Our starting design is a helical minibinder of 63 residues, set against an HNH nuclease domain-containing protein from an unclassified Caudoviricetes phage.

The target sequence: MKNDFKTNEQFYPYGVNSEGVVKNFKTGGICEVSFGTHGYYYKSKHLVHRMVATLFIPNPESKRCVNHKNSVRTDNRVENLEWVTPSENSKHVVAVGRQHLNFKTGEDCNLVEHSDTTIIAICEDLMQGMRNIDVSKKYNIPSGYIKSLKSKKSRKYITETYDFPKFKRQSVSEATVRWICQLIVDGKRNTEIVQMSDNPKVDKKLLKNIKRKTSYKIISDEYF

The starting binder: SPSPFDIFEAMDFKTFAEAMRYARQLGLNPDELASLSEMFERRGETRKARLTEAVLFEFMESQ

Predicted starting complex, target first:
């Protein structure tokens, strides 16, 4: 984890480092973040990715939107973020198939076979842990069809390449887990890591599970 | 042609129900709503800023 935490008058007492880890500058503790229905992390009324972009990425052209370059909305590292115009943002949405689901209601809409691009976008959102109901609303697709994609009964030529996560609600954010993993690699003891966190869900049980790879294995495999 | 962001910026809405309906019809996401709320606030359009923020909060399903 980088110790390059910043804040400003807009976000205080909260701030972030360049990896999207949220800190309470009043207490000095690392904060739990909430997970929104559109796949964005937030603390209070602040979207984490906008905090990172505002504090770390110069914006001389005063662009209005912040894009995730790899389309992973939970990856709030500064290198994955860029300021874009609304027009550029709309083009990116179309390129990854997100927006073409905006659609006419009616039987023809319900009967239209979805493009491969649309199915890939759905699968990517499911890999990020988006709930079936939220994906269903975002793409205007029945949740039953989302289940068939996840069970690989539909569009197997696309879905077979995905190992969809089980839908346990994560008790801590991805950024917090990455922060923990880096501290483990740096040789910090479990008691030190617990004391460094203002998040009560960062406890010895969580650290044990991360070290044993019984939780968050996809993330911890990147570190150890 | 104008983006959904630009269309919402130009719309006249006075109630939460109107703001919510327009945001959904235009397919706006939380990033865009946060940006719009900030922009309305800077322009002194306090009512639109607060309504847009309320829509953002509803889209995030918290609190």
């Amino acid at each position: 984890m980088k110790n390059d935490f910043k804040t400003n008058e807009q976000f205080y007492p909260y701030g972030v480092n360049s990896e999207g880890v949220v800190k309470n500058f009043k207490t000095g503790g690392i904060c739990e973040v909430s997970f929104g229905t559109h796949g964005y992390y937030y603390k209070s009324k602040h979207l984490v990715h906008r905090m990172v972009a505002t504090l770390f990425i110069p914006n001389p052209e005063s662009k209005r939107c912040v894009n995730h370059k790899n389309s992973v909305r939970t990856d709030n590292r500064v290198e994955n973020l860029e300021w874009v115009t609304p027009s550029e943002n709309s083009k990116h949405v179309v390129a990854v198939g997100r927006q073409h689901l905006n659609f006419k209601t009616g039987e023809d809409c319900n009967l239209v076979e979805h493009s491969d691009t649309t199915i890939i976008a759905i699968c990517e959102d499911l890999m990020q842990g988006m709930r079936n109901i939220d994906v269903s609303k975002k793409y205007n697709i029945p949740s039953g069809y989302i289940k068939s994609l996840k069970s690989k009964k539909s569009r197997k030529y696309i879905t077979e390449t995905y190992d969809f996560p089980k839908f346990k609600r994560q008790s801590v954010s991805e950024a917090t887990v990455r922060w923990i993993c880096q501290l483990i690699v740096d040789g910090k003891r479990n008691t030190e890591i617990v004391q460094m966190s203002d998040n009560p869900k960062v406890d010895k049980k969580l650290l044990k599970n991360i070290k044993r790879k019984t939780s968050y294995k996809i993330i911890s495999d990147e570190y150890f | 042609s104008p983006s959904p962001f630009d269309i919402f910026e130009a719309m006249d809405f006075k109630t939460f129900a109107e703001a919510m309906r327009y945001a959904r019809q235009l397919g706006l996401n939380p990033d865009e709503l946060a940006s719009l709320s900030e922009m309305f606030e800077r322009r002194g359009e306090t009512r639109k800023a607060r309504l847009t923020e309320a829509v953002l909060f509803e889209f995030m399903e918290s609190q």

The binder's third helix lies against the target's His49, Arg50 and the strand from Arg64 to Val66. Its fourth helix meets the target between Thr37 and Leu47, while its amino-terminal end rests on the target's Pro86. All the structures here are computed, so every effect on binding is a prediction, not a measurement. We compare each variant with the parent, the best design so far.

## Positions 34, 57 and 59

We change alanine 34 to lysine, phenylalanine 57 to proline and phenylalanine 59 to tryptophan. Ala34 grazes the target's Leu47 and Arg50, and Phe57 leans on its Lys45. Phe59 sits against the target's His38 and makes a backbone hydrogen bond to Thr37.

Predicted binding goes sharply down, and the variant has no reliable pose. Proline may disrupt the fourth helix, and lysine may repel the target's Arg50, but we cannot separate the effects.

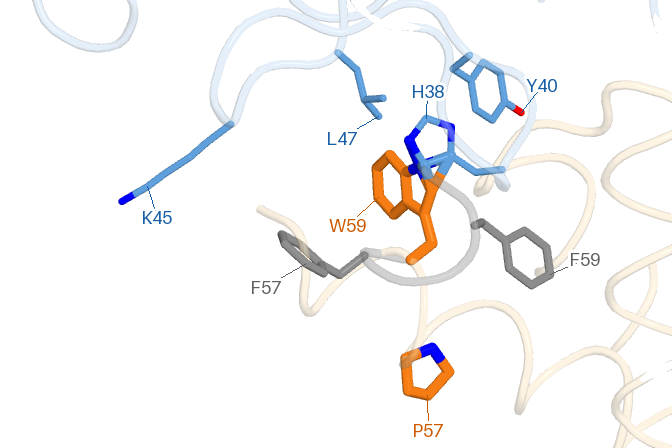
Phenylalanine 59 to tryptophan and phenylalanine 57 to proline, with old side chains gray, new ones orange, and the target's His38, Tyr40, Lys45 and Leu47 blue. The close-ups each come from a single predicted structure, whose polar contacts are dashed; a bond that most other predictions lack is treated as absent in the text.

## Positions 38, 43 and 59

Next come glutamate 38 to asparagine, arginine 43 to isoleucine and phenylalanine 59 to alanine. Glu38 hydrogen-bonds to the target's Gln10 and forms a salt bridge with its Arg50. Arg43 lies near the target's similarly charged Arg64, and Phe59 covers its His38.

With these in place, the binder is predicted to underperform the parent. Its placement is uncertain, though losing a salt bridge and an aromatic contact could outweigh any relief from repulsion.

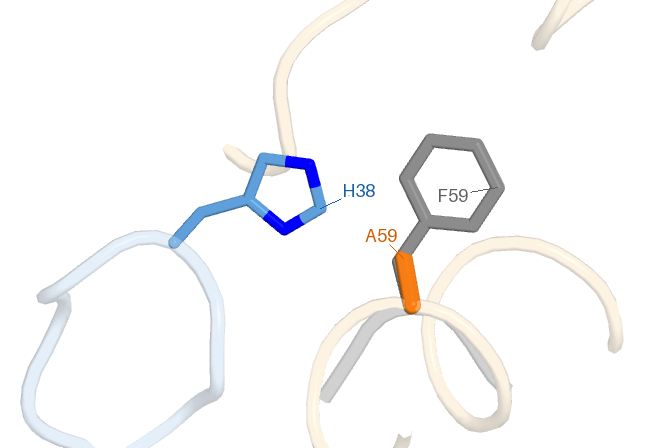
Phenylalanine 59 to alanine beside the target's His38, overlaid on the parent's pose.

## Positions 6, 31 and 38

Now we try aspartate 6 to isoleucine, aspartate 31 to asparagine and glutamate 38 to aspartate. Asp6 has no lasting contact. Asp31 nestles among the target's His49, Arg50, Cys65 and Val66, hydrogen-bonding to His49 and the Val66 backbone. Like Glu38, it pairs with Arg50.

The combination appears to impair predicted binding severely, leaving no dependable pose. Neutralizing one acid and shortening the other could weaken both links to the target's Arg50.

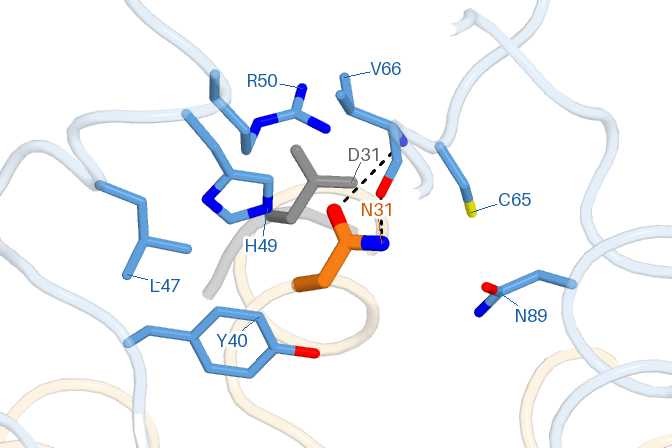
Aspartate 31 to asparagine among the target's His49, Arg50, Cys65 and Val66.

## Positions 31, 32 and 38

Here the mutations are aspartate 31 to serine, glutamate 32 to proline and glutamate 38 to lysine. Asp31 and Glu38 share the target's Arg50, while Glu32 hydrogen-bonds to its Asn89.

Computed binding drops a long way, and the binder finds no convincing position. Removing three acids and adding a positive charge probably suits this basic patch poorly, although proline could also contribute.

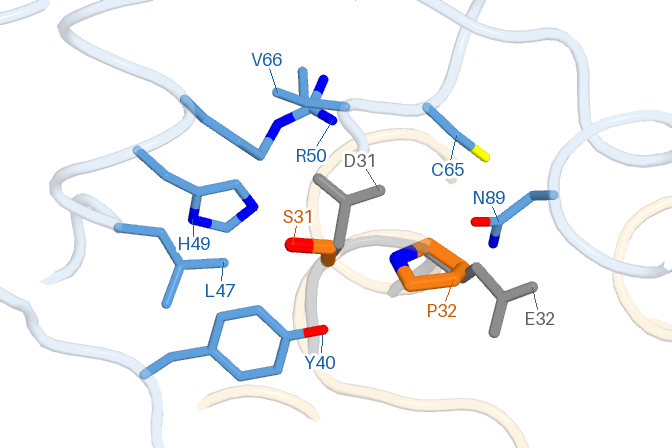
Aspartate 31 to serine and glutamate 32 to proline near the target's His49, Arg50 and Asn89, laid onto the parent's pose.

## Tyrosine at 35

Consider serine 35 to tyrosine, on its own. The serine, in the third helix, hydrogen-bonds to the backbone of the target's Arg64.

With tyrosine in place, the binder is expected to fall far short of the parent. No trustworthy pose emerges, perhaps because the ring cannot fit so near the target's backbone.

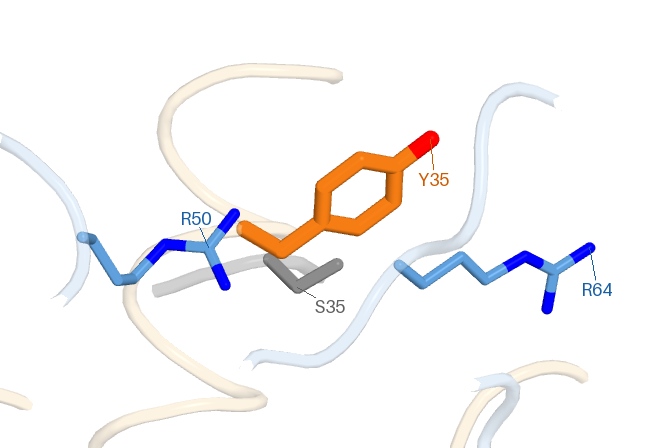
Serine 35 to tyrosine beside the target's Arg50 and Arg64.

## Glycine at 35

At the same spot, we change serine 35 to glycine, removing the side chain along with its hydrogen bond to the target's Arg64.

This appears to improve predicted binding greatly, and the variant becomes the parent. Gly35 only brushes the target's Arg50 and Arg64, but the pose shifts. The binder's Asp31 now packs against the target's Tyr40, Ala34 against Arg50, and Met60 against Lys45. Glycine usually costs helix stability, yet here the extra room seems to let the neighbors settle in.

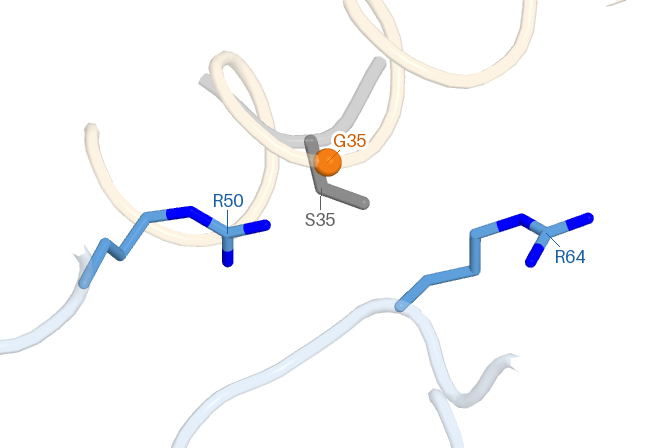
Serine 35 to glycine, with the target's Arg50 and Arg64.

## Positions 35, 57 and 63

From this parent we make glycine 35 to asparagine, phenylalanine 57 to leucine and glutamine 63 to asparagine. Gly35 skims the target's Arg50 and Arg64, and Phe57 rests on its Lys45. The terminal Gln63 lightly touches the target's Phe35, Thr37 and Lys137.

Predicted binding falls steeply, with no settled pose. Crowding at binder position 35 is plausible, but the other mutations may share the blame.

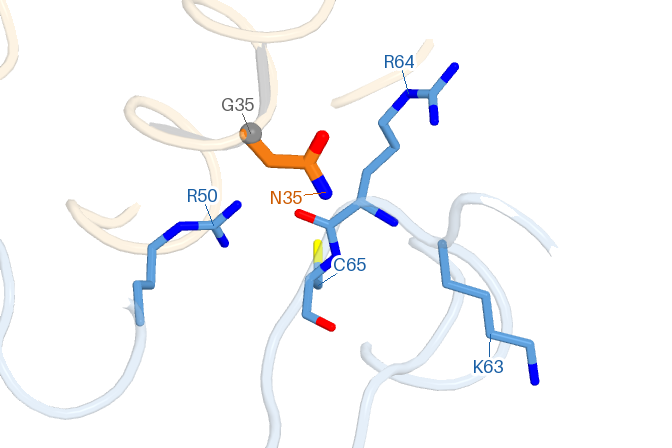
Glycine 35 to asparagine near the target's Arg50, Arg64 and Cys65, overlaid on the parent's pose.

## Tyrosine at 56

In the fourth helix we change leucine 56 to tyrosine. The leucine only just reaches the target's Leu47.

With this mutation, the modelled binder greatly underperforms the parent. Tyr56 packs against the target's Leu47 and hydrogen-bonds to the backbone of its Lys45. Those added contacts do not explain the loss.

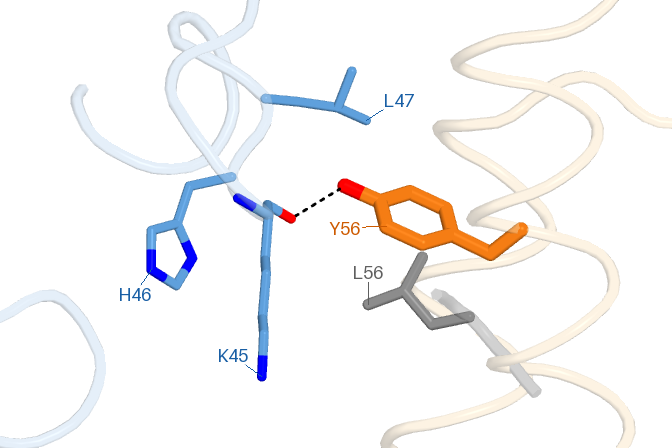
Leucine 56 to tyrosine beside the target's Lys45, His46 and Leu47.

## Glutamate at 31

Aspartate 31 to glutamate keeps the charge and adds one carbon. Besides its salt bridge and side-chain hydrogen bonds, the aspartate packs against the target's Tyr40, His49, Cys65 and Val66, and its backbone hydrogen-bonds to Arg50.

The mutation appears to impair computed binding badly. Glu31 keeps the salt bridge and the bonds to the target's His49 and Val66, and packs against Arg50. However, it loses its own backbone bond and the packing on Tyr40 and His49. The pocket seems to select for length as well as charge.

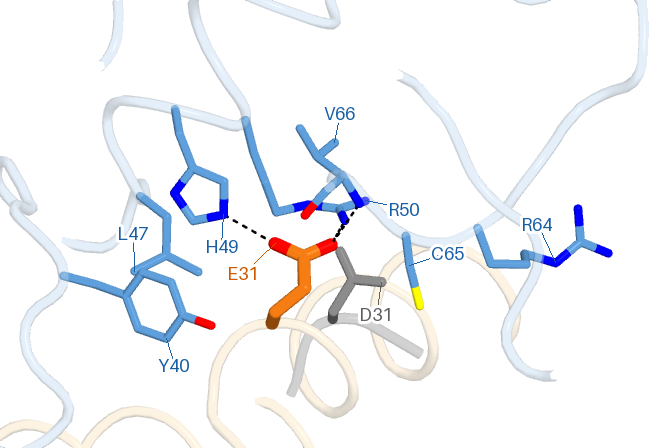
Aspartate 31 to glutamate among the target's Tyr40, His49, Arg50, Cys65 and Val66.

## Alanine at 61

Near the end of the fourth helix we change glutamate 61 to alanine. The glutamate makes only glancing contact with the target's Tyr42.

Predicted binding stays about where it was, so we keep the parent. The pose shifts, but alanine grazes the same tyrosine, suggesting that this side chain contributes little.

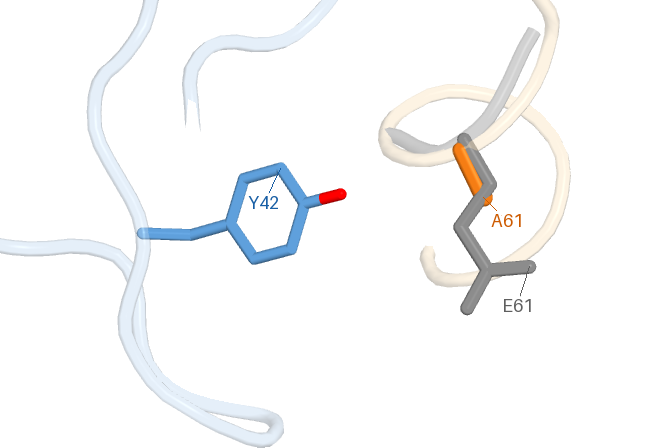
Glutamate 61 to alanine near the target's Tyr42, with the parent laid onto the new pose.

## Aspartate at 29

Now take asparagine 29 to aspartate, in the loop before the third helix. The asparagine lies against the target's Tyr40.

With aspartate in place, the binder is predicted to outperform the parent, and replaces it. Asp29 keeps the packing, hydrogen-bonds to Tyr40 and forms a salt bridge with the target's Arg73. The binder's Pro4 and Glu32 also gain contacts with the target's His92, while Asp31 loses its packing on Tyr40. Adding a complementary charge without changing shape probably explains the gain.

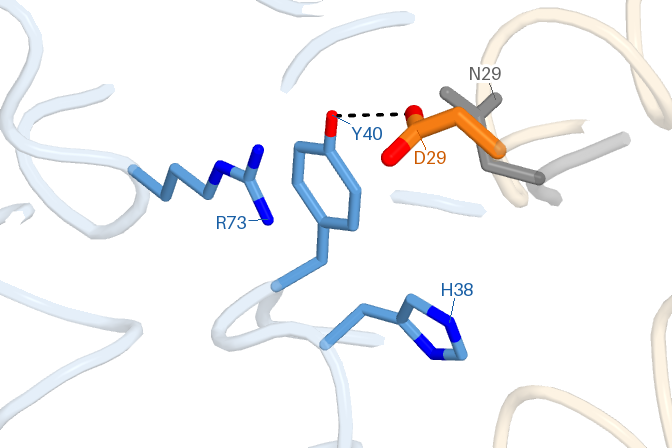
Asparagine 29 to aspartate, with the target's His38, Tyr40 and Arg73.

## Isoleucine at 60

We turn to methionine 60 to isoleucine. Met60 packs against the target's Tyr42 and Leu47 and shares a backbone-to-backbone hydrogen bond with its Thr37.

This appears to have little effect on predicted binding, and the parent stays. Ile60 loses the target's Leu47 but keeps the other contacts, which may be enough.

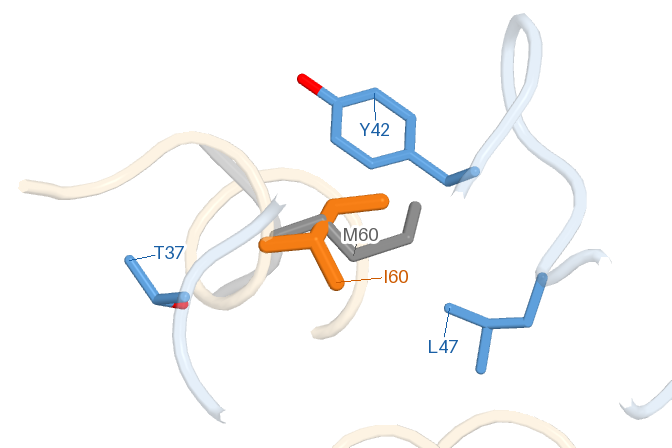
Methionine 60 to isoleucine near the target's Thr37, Tyr42 and Leu47, with the parent laid onto the new pose.

## Alanine at 35

Glycine 35 to alanine adds a methyl group where the binder skims the target's Arg50 and Arg64.

Computed binding goes down. Ala35 packs against the target's Arg64, but the binder's Pro4 and Glu32 lose their hold on the target's His92. Even a methyl may prop the helix out of its preferred position.

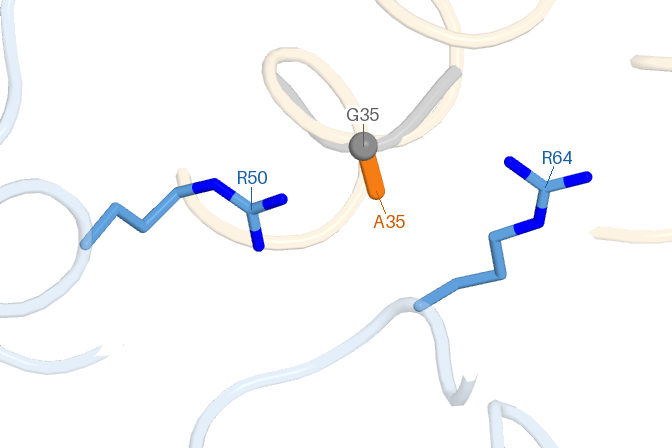
Glycine 35 to alanine between the target's Arg50 and Arg64.

## Positions 32, 35 and 57

We combine glutamate 32 to methionine, glycine 35 to aspartate and phenylalanine 57 to glutamine. Glu32 packs against and hydrogen-bonds to the target's His92. Gly35 lies by the two target arginines, and Phe57 meets the target's Lys45.

With these in place, the binder is expected to trail the parent by a wide margin, and its pose is unresolved. Aspartate may be too bulky despite its complementary charge, though this variant cannot isolate that effect.

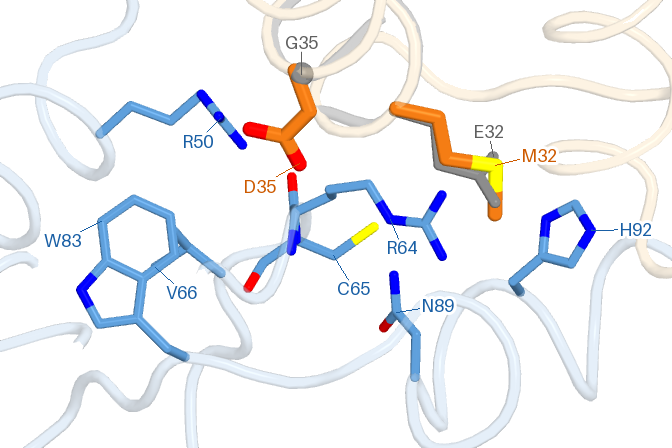
Glycine 35 to aspartate and glutamate 32 to methionine near the target's Arg50, Arg64 and His92, laid onto the parent's pose.

## Positions 3, 57 and 60

Here we change serine 3 to proline, phenylalanine 57 to methionine and methionine 60 to leucine. Ser3 grazes the target's Pro86, and Phe57 leans on its Lys45. Met60 contacts the target's Thr37, Tyr42 and Leu47.

Together these appear to improve predicted binding, and we keep them. Pro3 packs against the target's Pro86 and Ser87, Met57 reaches Tyr42 as well as Lys45, and Leu60 preserves its predecessor's contacts. Broader nonpolar packing is a likely reason, but credit belongs to the set.

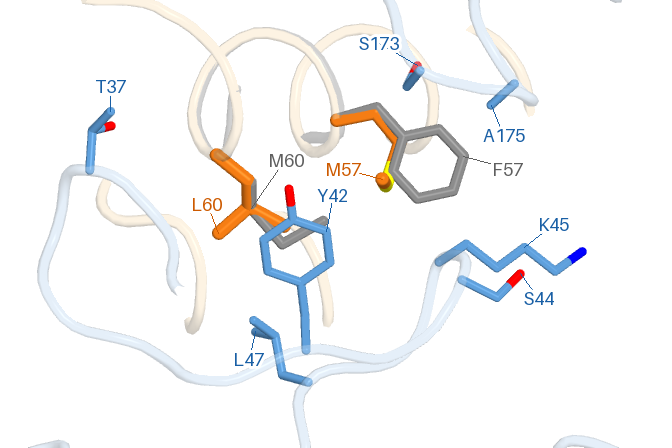
Methionine 60 to leucine and phenylalanine 57 to methionine near the target's Tyr42, Lys45 and Leu47, with the parent laid onto the new pose.

## What this target wants

That variant is the best overall, carrying Pro3, Asp29, Gly35, Met57 and Leu60. It is predicted to bind far better than the starting design, with a confidently modelled interface.

The final sequence: SPPPFDIFEAMDFKTFAEAMRYARQLGLDPDELAGLSEMFERRGETRKARLTEAVLMEFLESQ

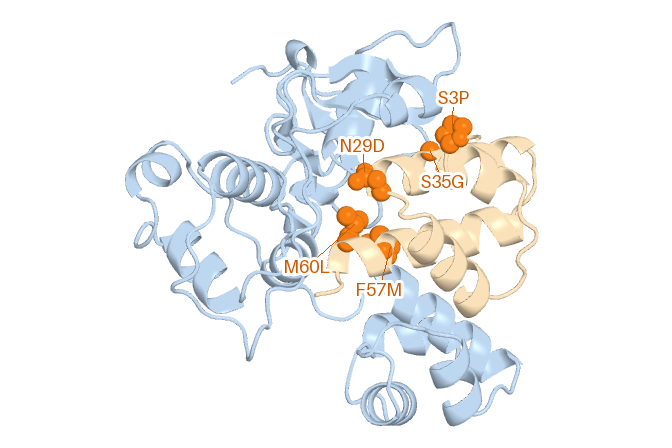
The final complex, with the target pale blue, the binder pale orange and the changed side chains as orange spheres.

The predictions favor acids facing this target's arginines: binder Asp31 and Glu38 toward Arg50, and Asp29 toward Arg73 and Tyr40. The short aspartate is preferred over glutamate at 31, while Glu38 is never tested alone. At binder position 35, they favor glycine, apparently for a close approach.

Around that polar center, the best model uses nonpolar packing. The binder's Pro3 and Phe5 rest on the target's Pro86, Pro30 and Phe59 on His38, and Met57 and Leu60 on Tyr42. Binder position 60 also tolerates isoleucine, and 61 tolerates alanine.

The predictions argue against a side chain at binder position 35, tyrosine at 56 and, less certainly, removing the acids around the target's Arg50. Here, an added contact seems worthwhile only when the rest of the interface still fits.